Q: The target is the UPF0102 protein HOE425_333191 from Hoeflea, or possibly one domain of it: MSAGDRLDRKRRSERKGRRAEWFAAMALMLKGYRIVALRYRTPLGEIDIVARKRDLIAFIEVKARRDLASGVDAVSYSAQRRIQAAGELFIGRQPASASLSWRHDIIVVSPWKWPVHLKDAF

The starting minibinder is: EDEEERRRRAFRRRLRRLLSRLRRRLSPRQFERLLRLLRFMFPFFDDDDENENAILLFLERLVRIVSASDDDDKIDRIIANAVRFFAAAMAA

Predicted starting complex, target first:
Amino acid sequence: MSAGDRLDRKRRSERKGRRAEWFAAMALMLKGYRIVALRYRTPLGEIDIVARKRDLIAFIEVKARRDLASGVDAVSYSAQRRIQAAGELFIGRQPASASLSWRHDIIVVSPWKWPVHLKDAF
Amino acid sequence: EDEEERRRRAFRRRLRRLLSRLRRRLSPRQFERLLRLLRFMFPFFDDDDENENAILLFLERLVRIVSASDDDDKIDRIIANAVRFFAAAMAA
């Protein structure tokens, strides 16, 4: 396997990750959400998508169906805690944060099917 | 026989069919904005059959929403927000 072949596979894997997030974002927008951020990074953790619909903030973890089929739980407990901590930082930075509600969701993306949106998943 | 070329022809046929449905249901302004959205989406989705299918799935879902919805303002917001989202991604 040549160095060029390895680079091509890495680029394709990165594109597939970006595509899954964009497909999930499209599904959210068709439901009336506004996309606030992609790959929202904090010192405590990273959130794949932050979306908003009225006073509801949805913190979205995007999973490819292939990843779930590999026998790993959708989101580990340690990952859930990091995502929740990052979400609390996001909420604390919002104007009128006391009027906001928020939820942690999972969106499962497949190449040939419409994304499945699992609300209030953790 | 070139399977890639056959697949591209099938994609174009499905795309045209979906756009024809949307053209009949959307206002001319909404349809022009949809075409602009697709121009922004294609650079992110243009290099294999999974990407082409994602575009078709998006359009199929949009057809369902437009056909079932009596809320024209919702449709306008969906298209405008998507255009803004992908336009920003293109600029970055």

A: The structures and effects discussed here come from computational modelling and remain unverified by experiment.

Q: Is binding lost with A82P?

A: Yes, predicted binding declines sharply. Ala82, in the binder's fourth helix, rests against the target's Met29. With proline, no reliable pose emerges, perhaps because it disrupts the helix. The starting design remains the incumbent.

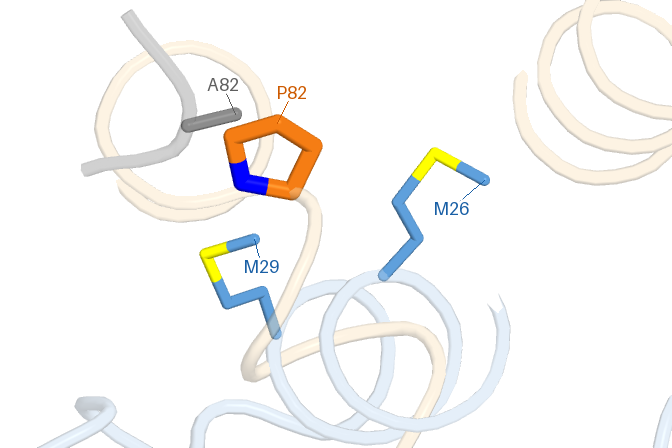
A82P overlaid on the earlier pose, with the old side chain gray, the new one orange and target residues Met26 and Met29 blue. Throughout, dashed lines are the polar contacts of just the one model drawn; the description keeps to bonds found in a majority of the models.

Q: What is the expected affinity change for the A82R variant?

A: A large decrease, again without a dependable pose. A long, charged side chain probably cannot fit where alanine meets the target's nonpolar Met29. Alanine stays.

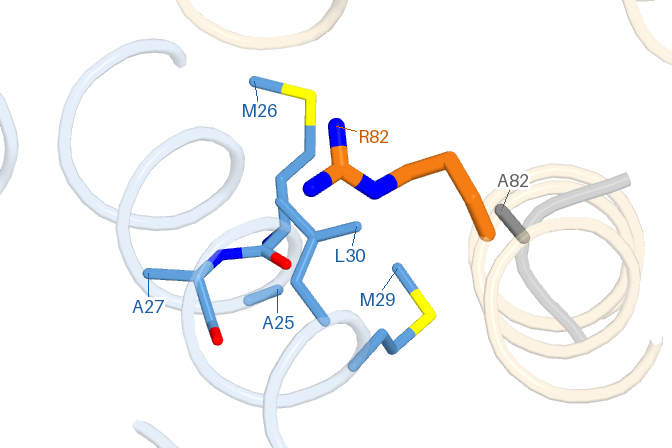
A82R overlaid on the earlier pose near target Met26, Met29 and Leu30.

Q: How would L62K/F86L change the interaction with the target?

A: It would greatly weaken it, in a prediction that finds no convincing complex. Leu62, in the binder's third helix, only grazes target Leu30, while Phe86 in the fourth lies against target Met26. Either the added charge or the lost ring could be responsible. Neither is kept.

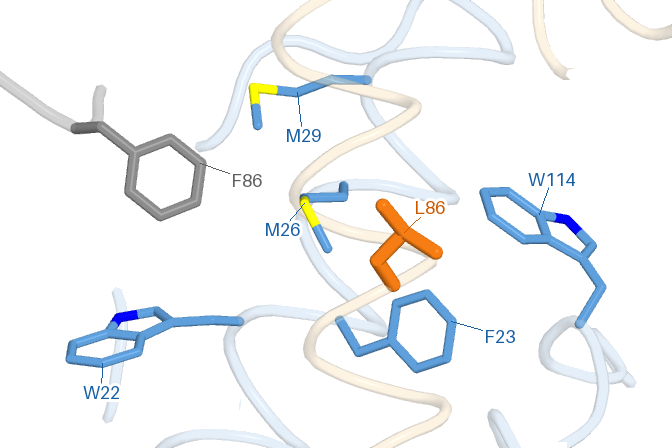
F86L overlaid on the earlier pose near target Trp22, Met26 and Met29.

Q: Is binding lost with A54M?

A: No, a gain is predicted. Ala54, in the third helix, hardly reaches the target's Phe23. Methionine settles against that ring and against target Arg19 and Pro111, so its flexible, nonpolar chain seems to fill unused space. This design becomes the incumbent.

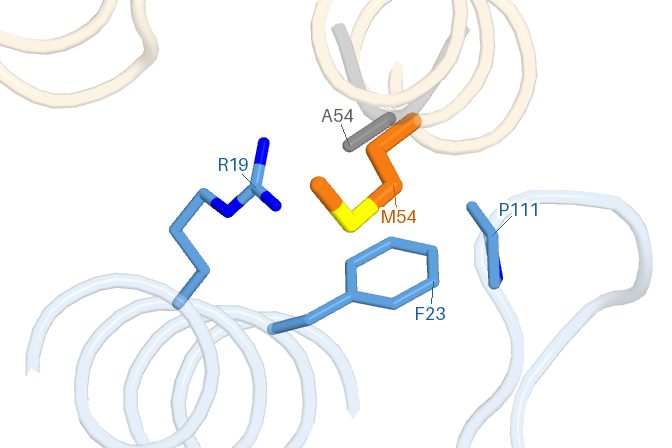
A54M with target Arg19, Phe23 and Pro111.

Q: What is the expected affinity change for the M54W/F85M variant?

A: A decrease. Trp54 retains methionine's partners, adds target Ala20 and Val109, and hydrogen-bonds to the backbone of target Ser110. Met85 picks up target Met26 but loses Ile35 and Leu38, which Phe85 reaches. Binder Asn53 also loses its hydrogen bond to target Pro111's backbone. The cost cannot be assigned to either mutation, and both are dropped.

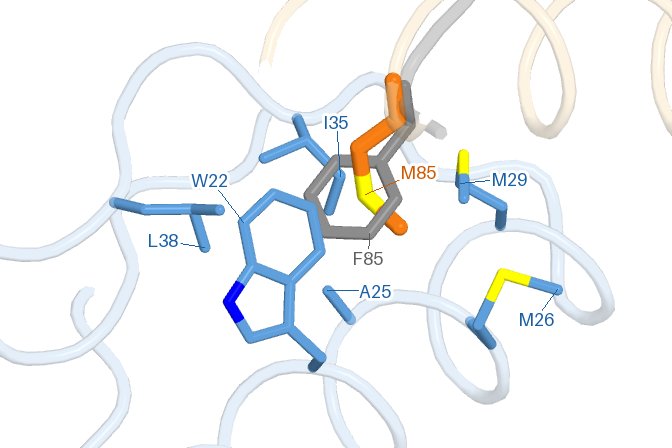
F85M with target Trp22, Met29, Ile35 and Leu38.

Q: How would F58M change the interaction with the target?

A: It likely wouldn't change it, going by the model. Phe58, in the third helix, covers target Met26 and Leu30. Methionine holds only Met26, but binder Leu37 and Ala82 now meet that residue too, which may compensate. The incumbent stands.

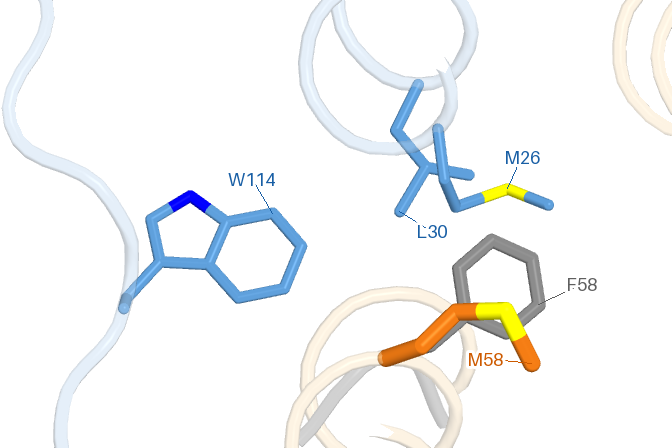
F58M with target Met26, Leu30 and Trp114.

Q: Is binding lost with F58D?

A: Yes, computed binding falls steeply. Aspartate touches target Phe23 and Met26 and misses Leu30. Since methionine misses Leu30 harmlessly, the likelier problem is a short, charged group among nonpolar neighbours. Phe58 stays.

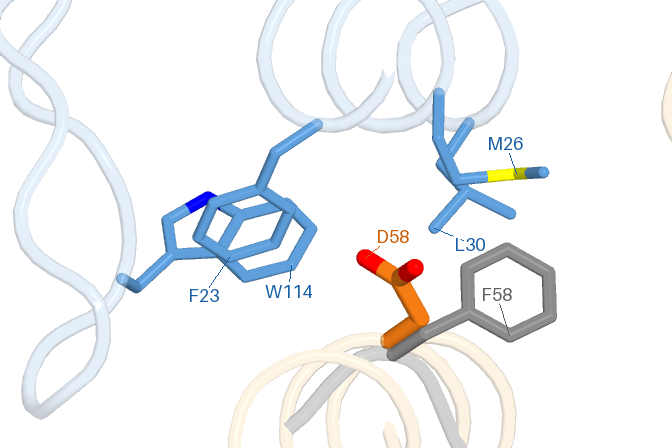
F58D with target Phe23, Met26 and Leu30.

Q: What is the expected affinity change for the L57G variant?

A: An increase. Leu57, in the third helix, touches target Phe23, Trp112, Lys113 and Trp114, whereas glycine merely brushes Trp114. Binder Met54 trades target Pro111 for Trp114 and Pro115, and binder Phe58 gains Trp114. Removing the side chain may let this target loop nestle closer, outweighing losses such as Asn53's hydrogen bond. The new incumbent carries A54M/L57G.

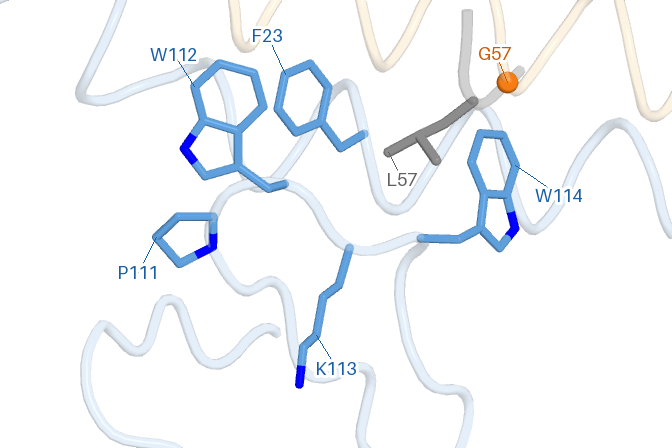
L57G with target Phe23, Trp112, Lys113 and Trp114.

Q: How would N51T change the interaction with the target?

A: Hardly at all, according to the prediction. Binder Asn51 hydrogen-bonds to target Arg19, while threonine only skims Arg19 and Phe23. That bond appears dispensable, and the incumbent is unchanged.

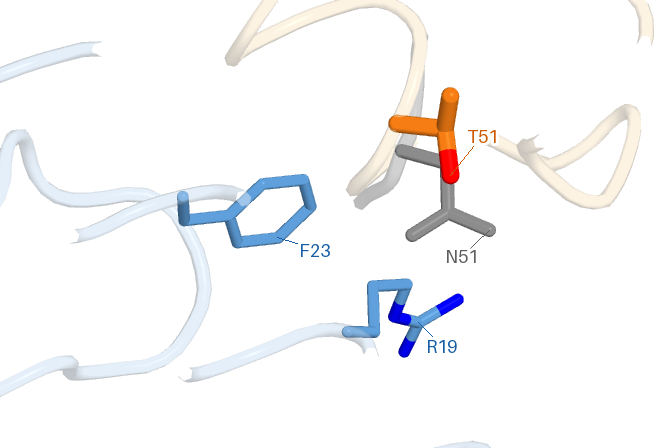
N51T with target Arg19 and Phe23.

Q: Is binding lost with F58V?

A: Yes, modelled binding drops a long way. Valine keeps target Met26 and Trp114 and swaps Leu30 for Phe23. Binder Met54 leaves target Trp114 and Pro115, and binder Met41 leaves Met26, though some contacts form elsewhere. Position 58 seems to need the reach of phenylalanine or methionine as well as nonpolar character. Valine is discarded.

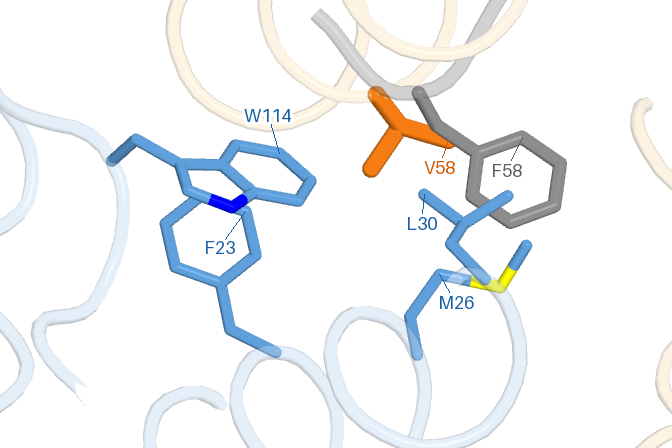
F58V with target Phe23, Met26, Leu30 and Trp114.

Q: What is the expected affinity change for the F44L variant?

A: None to speak of. Leucine leans on target Trp22 just as Phe44 does from the binder's second helix, suggesting that a ring is unnecessary. Binder Asn53 slips off target Trp112 without evident cost. The incumbent holds.

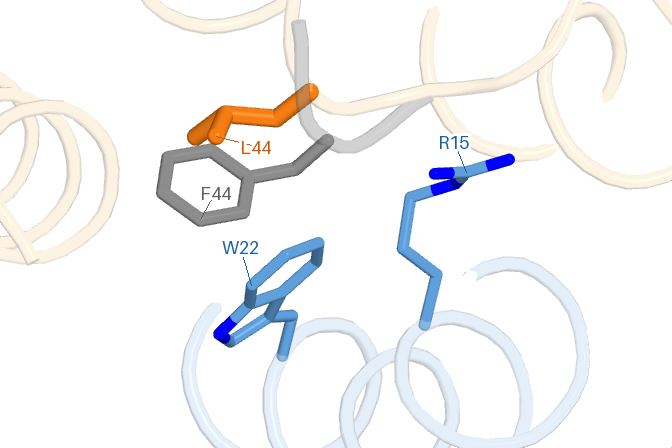
F44L with target Arg15 and Trp22.

Q: How would L15K change the interaction with the target?

A: It would weaken it, the model suggests. At this position in the binder's first helix, neither residue steadily touches the target. Yet the pose shifts, and binder Phe44, Asp48 and Asp49 part from target Trp22, Arg19 and Trp112, respectively. The contacts don't show why, though lysine might disturb the binder's own packing. Leucine stays.

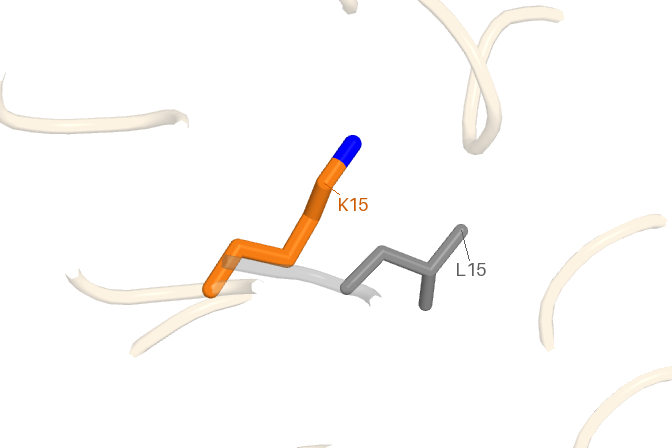
L15K, with no target residue near enough to draw.

Q: Is binding lost with G57Y/R61Y?

A: Yes, predicted binding declines heavily, and no trustworthy pose remains. In the incumbent's third helix, Gly57 leaves room by target Trp114, and Arg61 lies against Trp114 and Leu30. The rings may crowd this area, but their effects cannot be separated. Neither carries forward.

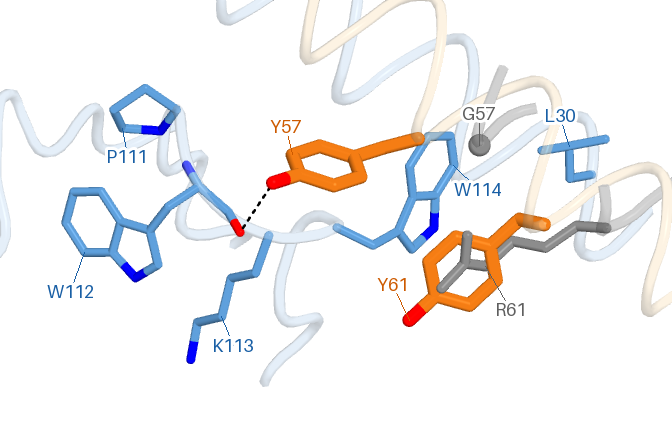
G57Y and R61Y with target Leu30, Trp112 and Trp114.

Q: What is the expected affinity change for the E50F/N81D variant?

A: A decrease. Binder Glu50 touches target Pro111 and Trp112; phenylalanine gives up Trp112 while adding Arg19, Phe23, Val109 and Ser110. Binder Asp49 and Asn53 lose Trp112 too. In the fourth helix, Asp81 forfeits Asn81's contact with target Arg34, despite its complementary charge. Either mutation could be at fault, and both are set aside.

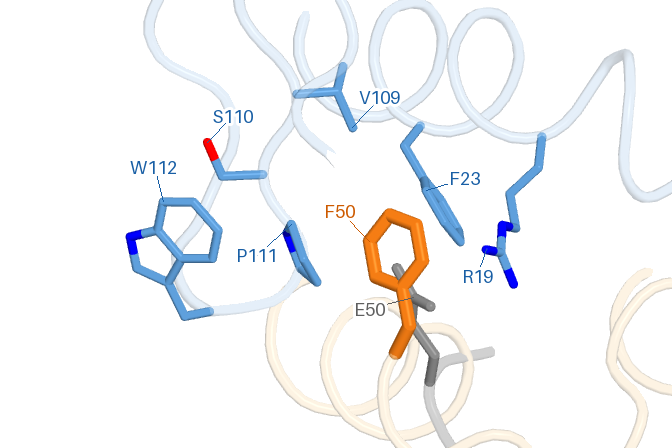
E50F with target Arg19, Phe23, Pro111 and Trp112.

Q: How would R61W change the interaction with the target?

A: It is predicted to weaken it severely, leaving no credible pose. Arginine's flexible chain can lie along target Leu30 and Trp114 with its charge toward water, which a rigid ring probably cannot mimic. Arg61 stays.

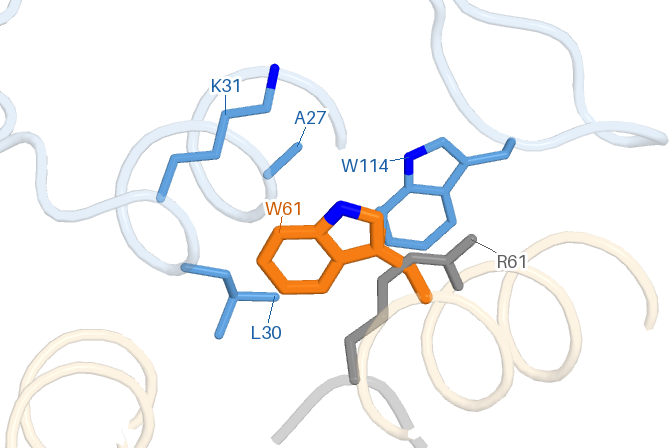
R61W with target Leu30, Lys31 and Trp114.

Q: Is binding lost with F44V/N53F?

A: No, the model predicts a gain. Val44 preserves the contact with target Trp22. In the third helix, Phe53 keeps Asn53's partner, target Trp112, and adds Lys113, while binder Asn51 loses its hydrogen bond to Arg19. An aromatic ring plausibly suits tryptophan and lysine's long chain, but neither mutation is tested alone. This design becomes the incumbent.

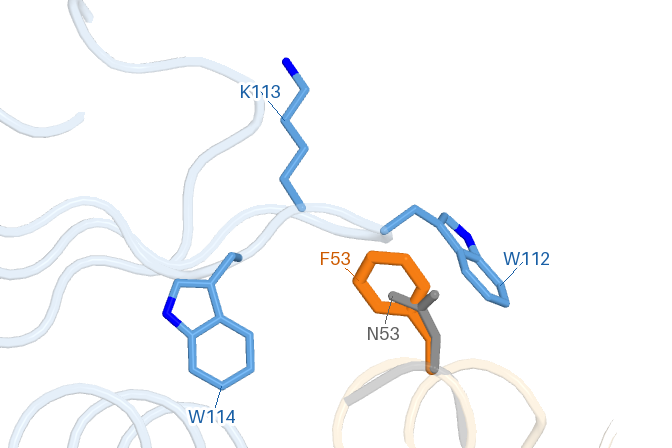
N53F with target Trp112, Lys113 and Trp114.

Q: Which design is best overall?

A: F44V/N53F/A54M/L57G, which is predicted to bind far better than the starting design, with a confidently modelled interface: EDEEERRRRAFRRRLRRLLSRLRRRLSPRQFERLLRLLRFMFPVFDDDDENEFMILGFLERLVRIVSASDDDDKIDRIIANAVRFFAAAMAA

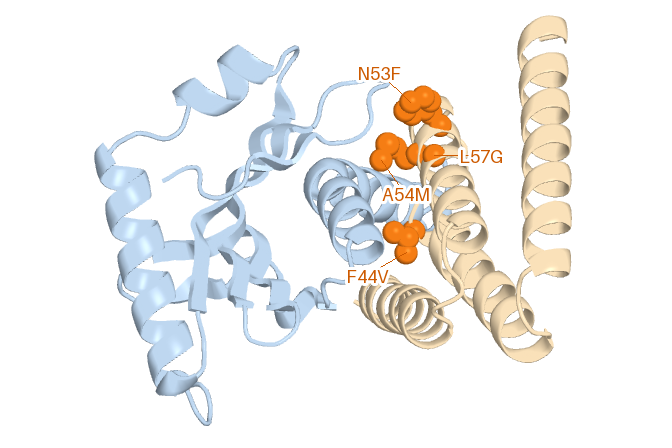
The final complex, with the target pale blue, the binder pale orange and the mutated side chains as orange spheres.

Q: What does this target want from a binder?

A: The predictions favor nonpolar coverage of the target's helical face from Trp22 to Leu30, supplied by binder Met41, Phe45, Phe58, Ile65, Ile78, Ala82, Phe85 and Phe86. Position 58 suits a large hydrophobic side chain, phenylalanine or methionine, while 82 does best with small alanine. Position 44 appears to accept smaller hydrophobic residues against target Trp22.

Along the target loop from Pro111 to Pro115, they favor methionine at binder position 54, glycine at 57, flexible arginine at 61 and, less certainly, phenylalanine at 53. Binder Asp48 and Glu50 form salt bridges with target Arg19, although their individual value is untested.

The predictions argue against proline or arginine at 82, aspartate or valine at 58, tryptophan at 61 and lysine at 15, even though that position makes no steady target contact. Replacing Phe85 or Phe86 also looks risky, but that evidence comes only from paired mutations.